The starting design is a 66-residue helical minibinder that lies against an AraC-type DNA-binding protein from Lactobacillus.

Target sequence: MTRSGMIMNYLVANVQDVSLEKMAQHFGYQPKYLSRLIRQLFDQTFSQLKTETRVSISKSLLELTTKSIEEISTIVGYPSVSTYYRAFRQETGQTPNEYRRHHRQSPTIK

Starting design: MFSKKEKKELKKEFKEALATLPDKPPEAYEIAKRIVKKHSKELETSDNPNLVASKGFFLLKLLKNQ

The two are predicted to dock like this:
Amino acid sequence: MTRSGMIMNYLVANVQDVSLEKMAQHFGYQPKYLSRLIRQLFDQTFSQLKTETRVSISKSLLELTTKSIEEISTIVGYPSVSTYYRAFRQETGQTPNEYRRHHRQSPTIK
Amino acid sequence: MFSKKEKKELKKEFKEALATLPDKPPEAYEIAKRIVKKHSKELETSDNPNLVASKGFFLLKLLKNQ
């Protein structure tokens, strides 16, 4: 598995509570080194990569499940529904409910 | 970034994860199959196959832990 793959796997697996420090500790890196490595590998900051990942996972949850917006925000690690709503709208141009309405195909996970 | 062999191996891992869903209702198994199908298909054309694979496994794990 590549270094970028290991970072993405850790980020997704720990999406609810990930931090730069926790990830750095997990891989045995200094936080400053990990921050630079992420910019090299992804052309993004850790914060940008985390936000993108959280929103990407939440899109899948909106498409594939009937979980409430509040539950989804918790699963992907936002401290509040309003923070999730703002981040989602900023990343996608839509609210979570609008996204779900436009992209729902088979909402069978409860 | 991912070869055909590596993508095929990831698809095999998705199928193996399905087999680890014992004693789930038939509805949950159907959802797991949809997760596997969607993410296996996206792997073939994605610009970010690491994210696609990691999402698929995350969703299967979430379903398994319910």
């Amino acid at each position: 598995m590549t270094r970028s793959g290991m970072i993405m796997n850790y980020l997704v697996a720990n999406v609810q509570d990930v931090s730069l420090e926790k990830m750095a500790q997990h891989f045995g890196y200094q936080p400053k080194y990990l921050s630079r490595l992420i910019r090299q590998l992804f052309d993004q900051t850790f914060s940008q990569l985390k936000t993108e990942t959280r929103v990407s996972i939440s899109k899948s949850l909106l498409e594939l499940t009937t979980k409430s917006i509040e539950e989804i925000s918790t699963i992907v690690g936002y401290p509040s529904v309003s923070t999730y709503y703002r981040a989602f709208r900023q990343e996608t141009g839509q609210t979570p409910n609008e996204y779900r309405r436009h992209h729902r195909q088979s909402p069978t996970i409860k | 970034m991912f070869s055909k062999k590596e993508k095929k191996e990831l698809k095999k891992e998705f199928k193996e994860a399905l087999a680890t869903l014992p004693d789930k209702p038939p509805e949950a198994y159907e959802i797991a199959k949809r997760i596997v199908k969607k993410h296996s298909k996206e792997l073939e054309t994605s610009d970010n196959p690491n994210l696609v694979a990691s999402k698929g496994f995350f969703l299967l794990k979430l379903l398994k832990n319910q």

The binder's third helix supplies most of the interface. Its Asn50 and Leu51 meet target Met8, its Phe58 rests among target Val12, Val15, Ile57 and Ile75, and its Leu59 touches target Leu61. From the second helix, Lys38 forms a salt bridge with target Glu63. All structures and binding effects described here are predicted by computation, not measured.

The first round applies A28T+I31L to the second helix, where neither Ala28 nor Ile31 keeps steady contact with the target. Computed binding goes up, and this variant becomes the running best. Leu31 now packs against target Leu64 while Thr28 stays clear. That nonpolar contact is a plausible cause, though the two substitutions are not tested apart.

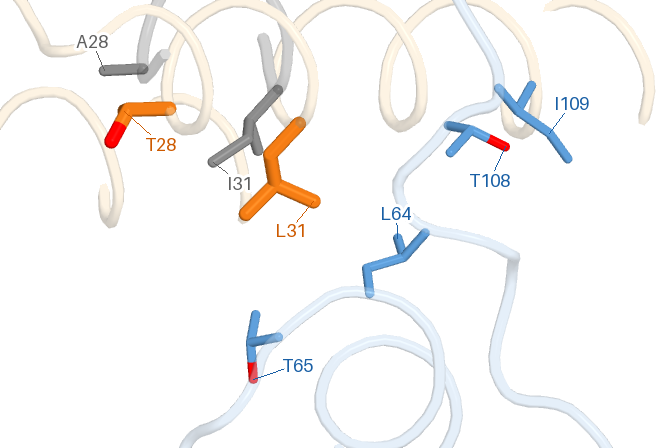
A28T+I31L near target Leu64, Thr65, Thr108 and Ile109, with old side chains gray, new ones orange and target residues blue. Here and below, any dashes link polar atoms that lie close in one sampled model; the text counts only contacts that most of the models share.

K55I replaces a third-helix lysine that hydrogen-bonds to target Ser56 and Ser60 and leans on Ile57. Computed binding holds about level, and lysine stays. The isoleucine touches target Val12, Ser56 and Ile57, and binder His39 picks up a hydrogen bond to target Ser60, so the new contacts may balance those lost.

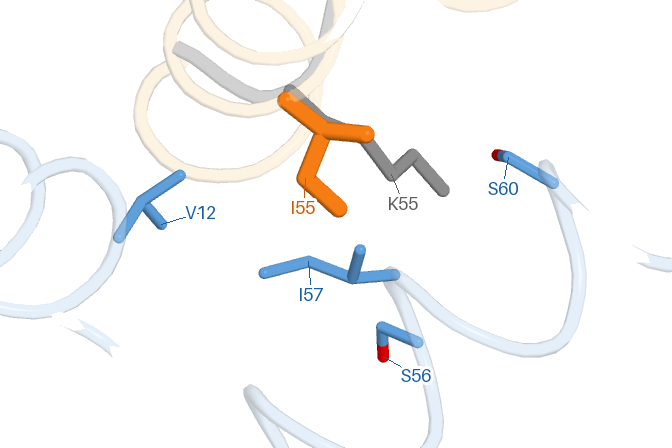
K55I with target Val12, Ser56, Ile57 and Ser60.

K38L+S54I alters both Lys38, which pairs with target Glu63 and touches Leu64, and third-helix Ser54, which hydrogen-bonds to target Asn9 and touches Val12. Computed binding goes down sharply, and the binder can no longer be placed reliably. The lost salt bridge, crowding by the branched isoleucine, or both could be responsible.

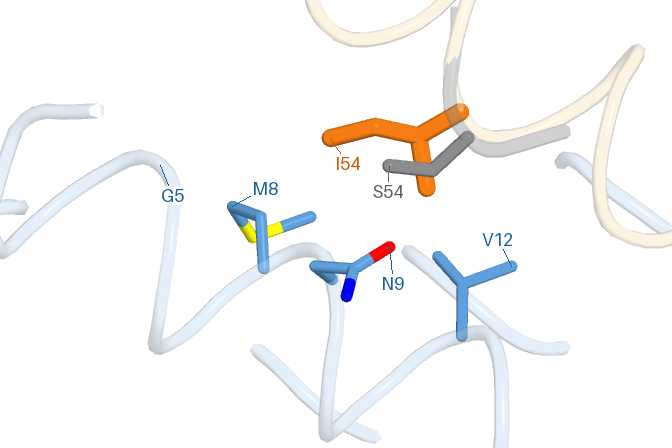
S54I with target Gly5, Met8, Asn9 and Val12.

A53V enlarges a third-helix alanine with no lasting target contact. This round sends computed binding up, and the valine is kept. It too stays off the target, but binder Lys38 and His39 gain contact with target Ser60, binder Lys55 packs against target Ser56, and binder Ser54 loses its hydrogen bond. The valine may adjust how the helices sit.

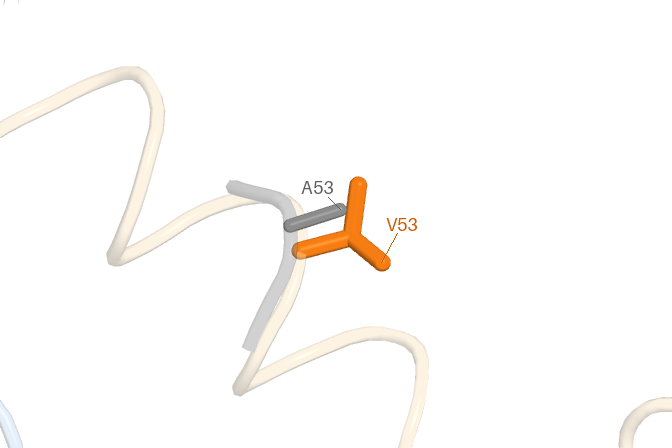
A53V, with no target residue close enough to draw.

In the first helix, L10Y replaces a leucine that does not engage the target. Computed binding goes up, so Tyr10 joins the running best. The tyrosine finds no steady partner on the target either, and the contacts do not explain the gain.

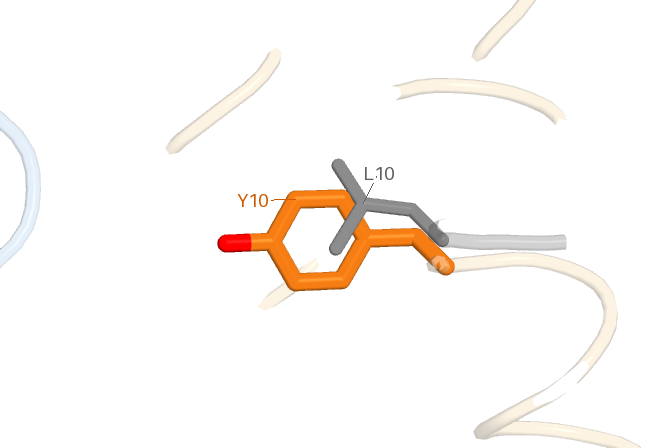
L10Y, with no target residue in range.

I35V trims a second-helix isoleucine that only grazes target Leu64. There is little change in computed binding, and Ile35 remains. Valine grazes the same residue, suggesting that the extra carbon matters little.

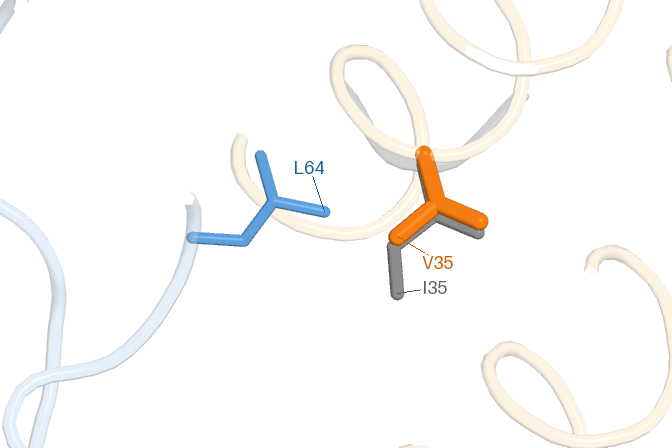
I35V beside target Leu64.

L31S puts a small polar side chain in place of the leucine now lying against target Leu64 and Ile109. Computed binding goes down steeply. Serine holds no steady contact, the binder shifts, and its Lys38 and Lys55 lose packing against target Ser60 and Ile57, respectively. Nonpolar bulk here appears to steady the wider interface.

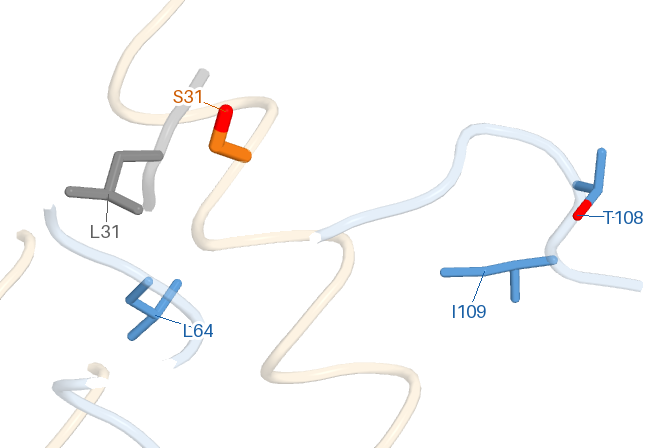
L31S with target Leu64, Thr108 and Ile109.

L51R introduces a charge where the third helix's Leu51 nestles against target Met8, Glu52 and Thr53. Computed binding goes down. Arginine keeps those neighbors and even adds a salt bridge to Glu52 and a hydrogen bond to Thr53, while binder Lys55 loses packing against target Ser56. The polar bonds may not repay the cost of taking a charge partly out of water.

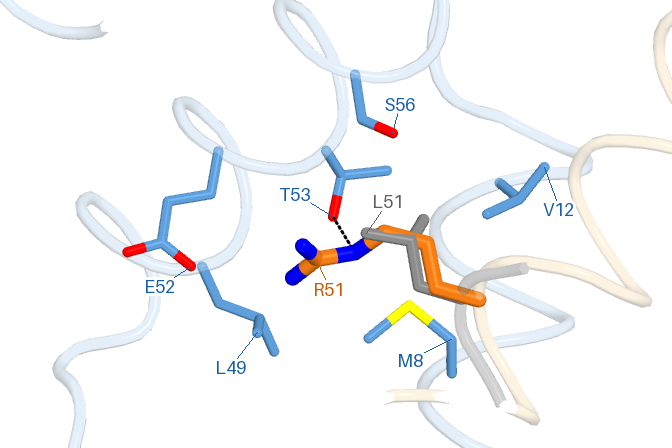
L51R with target Met8, Val12, Leu49, Glu52, Thr53 and Ser56.

L51F offers the same site an aromatic ring, and computed binding goes far down. Phenylalanine touches target Glu52 and Ser56 but leaves Met8 and Thr53, probably because the flat ring cannot settle where leucine does.

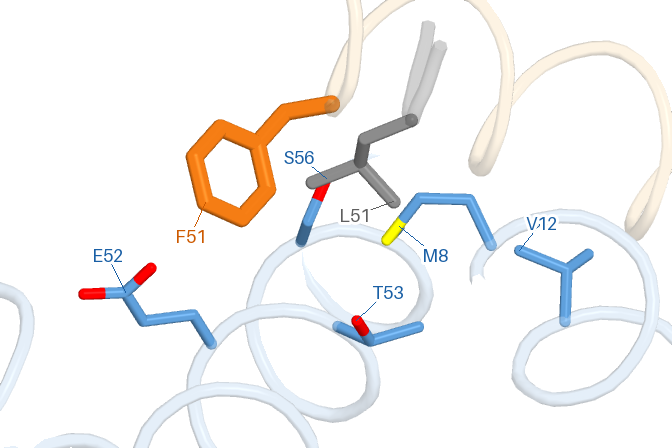
L51F with target Met8, Val12, Glu52, Thr53 and Ser56.

In the loop before the third helix, N48W replaces an asparagine that brushes target Met8 and Glu52. The substitution takes computed binding down. Tryptophan spreads over target Met8, Gln44, Leu49 and Glu52, but binder Lys55 stops packing against target Ser56. The added bulk may disturb the seating of the helix.

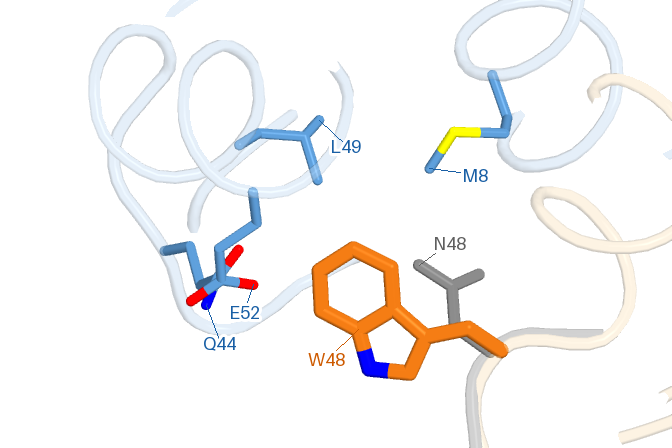
N48W with target Met8, Gln44, Leu49 and Glu52.

L51V shortens the leucine that meets target Met8, Glu52 and Thr53. Computed binding goes down by a wide margin, and no dependable bound arrangement emerges. Valine has less reach and suits helices less well. Taken with arginine and phenylalanine, it suggests that this site selects for leucine's shape as well as its nonpolar character.

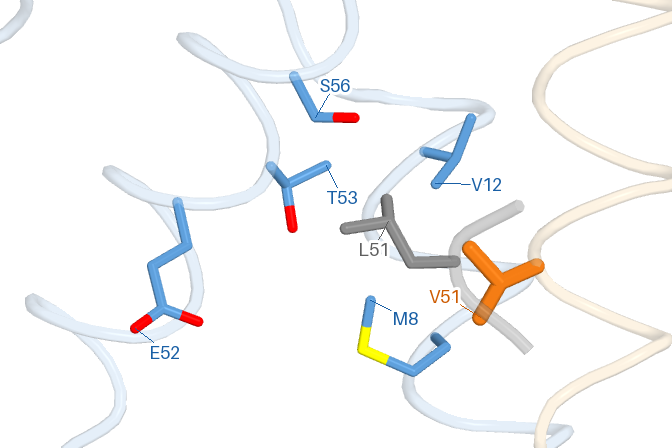
L51V with target Met8, Val12, Glu52, Thr53 and Ser56.

L31M exchanges the leucine against target Leu64 and Ile109 for a more flexible side chain. Computed binding is essentially unchanged, so leucine is retained. Methionine keeps the Leu64 contact but not Ile109, and binder Lys55 gains a hydrogen bond to target Ser60. Set beside serine, this points to covering target Leu64 as the position's main job.

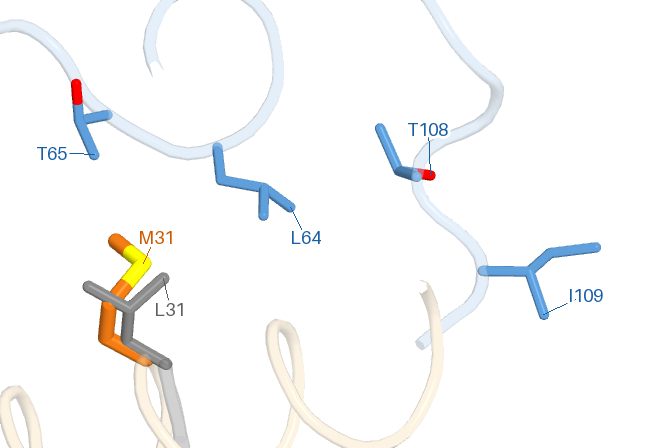
L31M with target Leu64, Thr65, Thr108 and Ile109.

At the binder's C-terminus, Q66L replaces a glutamine in glancing contact with target Lys67 and Ile109. Computed binding goes down heavily. Leucine makes no steady contact. A polar residue may suit this chain end better, but such faint contacts do not account for so large a loss.

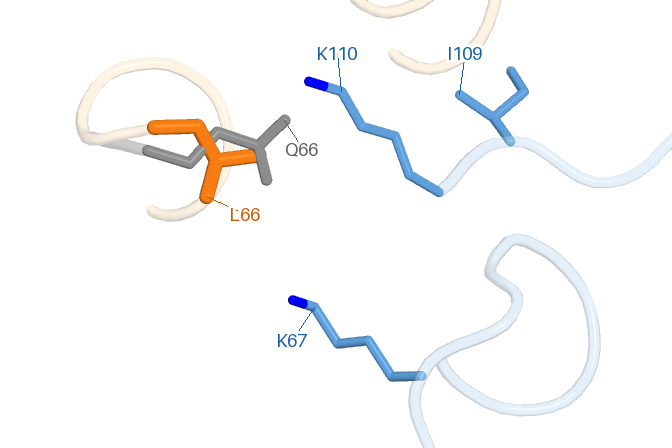
Q66L with target Lys67, Ile109 and Lys110.

S54L enlarges the serine that sits against target Val12. With it, computed binding goes down. Leucine reaches target Met8, Asn9 and Val12, and packing grows elsewhere, but binder Asn50 loses target Gly5 and Met8. A larger side chain here seems to lever the start of the third helix away.

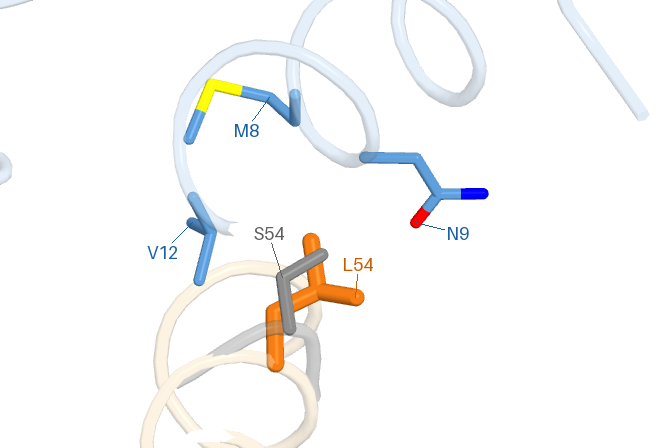
S54L with target Met8, Asn9 and Val12.

F58W widens the ring lying among target Val12, Val15, Ile57 and Ile75. Computed binding scarcely moves, and Phe58 stays. Tryptophan retains only Val12 and Ile57, and binder Leu59 leaves target Leu61. New contacts toward the helix's other end, including a hydrogen bond from binder Asn48 to target Glu52, may compensate.

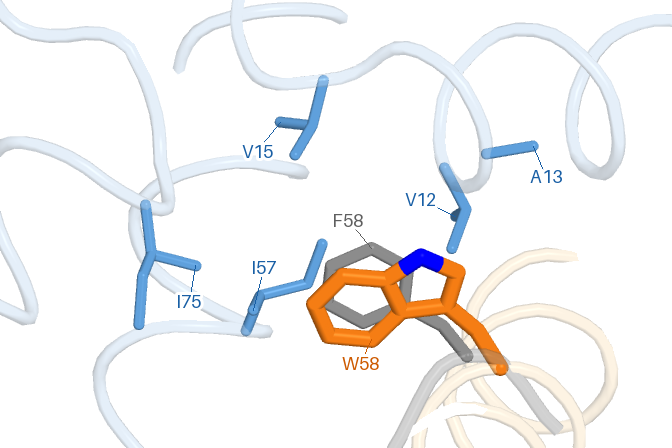
F58W with target Val12, Ala13, Val15, Ile57 and Ile75.

R34M+Q66L removes a second-helix arginine that hydrogen-bonds to the backbone of target Ser106, along with the terminal glutamine near target Lys67 and Ile109. Computed binding goes down for the pair. Binder Met34 lies against target Leu64 and Gln105, binder Leu66 finds no partner, and binder Phe58 loses target Ile75. The loss is milder than with Q66L alone, so methionine may offset part of it.

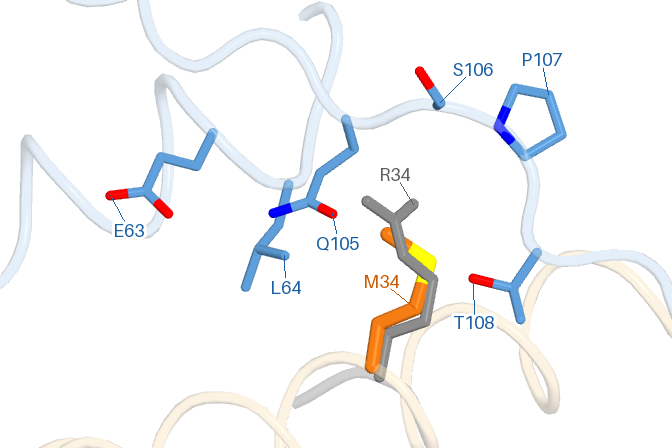
R34M with target Glu63, Leu64, Gln105, Ser106, Pro107 and Thr108.

K55Y replaces the lysine that hydrogen-bonds to target Ser56 and lies along Ser56 and Ile57. Computed binding goes down severely, leaving the binder's placement uncertain. Since isoleucine was tolerated here, the bulky, rigid ring is a likelier cause than the missing charge.

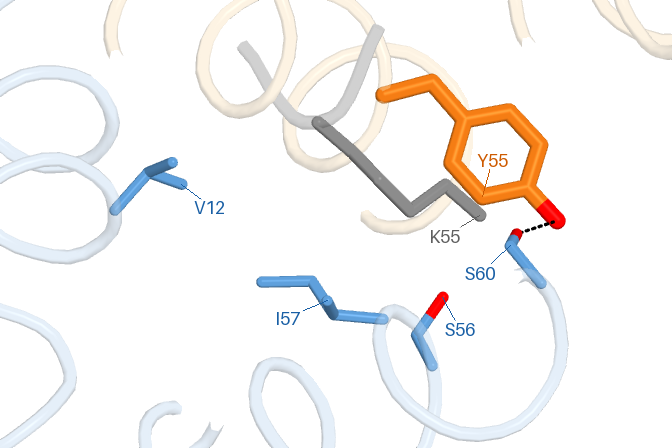
K55Y with target Val12, Ser56, Ile57 and Ser60.

P22K changes a first-helix proline that has no regular contact with the target. Computed binding goes up, and Lys22 enters the running best. The lysine gains no steady contact, so the interface offers no explanation, although removing a proline may ease the helical backbone.

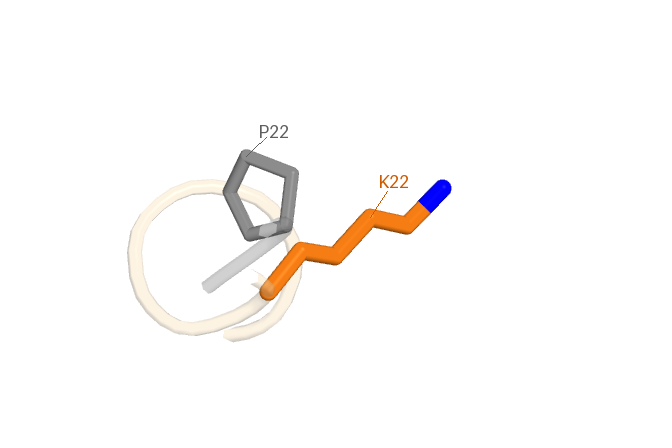
P22K, with no target residue near enough to show.

K38G+S54W strips away the side chain that engages target Glu63 and Leu64 and enlarges the serine facing target Val12. Computed binding goes down, and the running best stands. Glycine makes no steady contact, while tryptophan covers target Met1, Met8, Asn9 and Val12. The lost salt bridge, a helix loosened by glycine and bulk at position 54 are all possible causes that this round cannot separate.

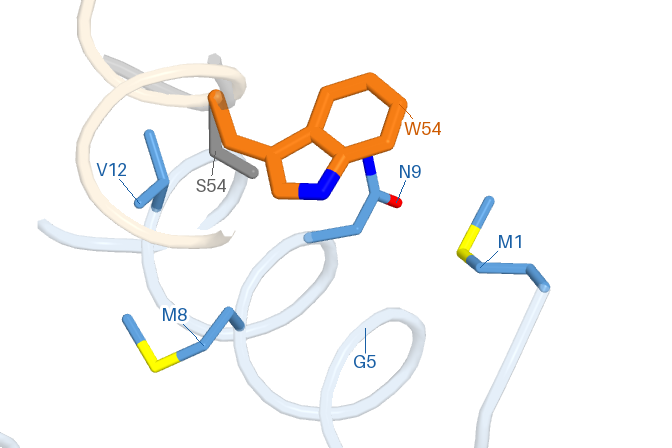
S54W with target Met1, Gly5, Met8, Asn9 and Val12.

The best design overall carries L10Y+P22K+A28T+I31L+A53V. Its computed binding is far above that of the start, and its interface is predicted with confidence.

Final design: MFSKKEKKEYKKEFKEALATLKDKPPETYELAKRIVKKHSKELETSDNPNLVVSKGFFLLKLLKNQ

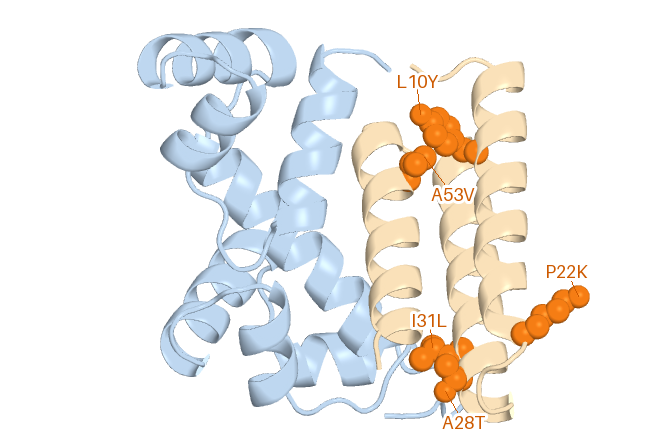
The whole final complex, with the target pale blue, the binder pale orange and side chains that differ from the start as orange spheres.

The predictions favor a binder whose third helix fits closely along the target's nonpolar surface around Met8, Val12 and Ile57. On that helix they favor leucine at 51, a small residue such as serine at 54, lysine or isoleucine at 55, and phenylalanine or tryptophan at 58, flanked by Asn50 and Leu59. On the second helix, they favor leucine or methionine at 31 to cover target Leu64, and probably lysine at 38 to pair with target Glu63, though that lysine is never changed alone. Away from direct contact, binder Tyr10, Lys22 and Val53 are preferred.

The binder substitutions to avoid, by these predictions, are serine at 31, arginine, phenylalanine or valine at 51, tyrosine at 55, leucine at 66, and bulky residues at 48 or 54. Several of these add contacts yet lower computed binding, so preserving the fit of the helices appears to count for more than touching more of the target.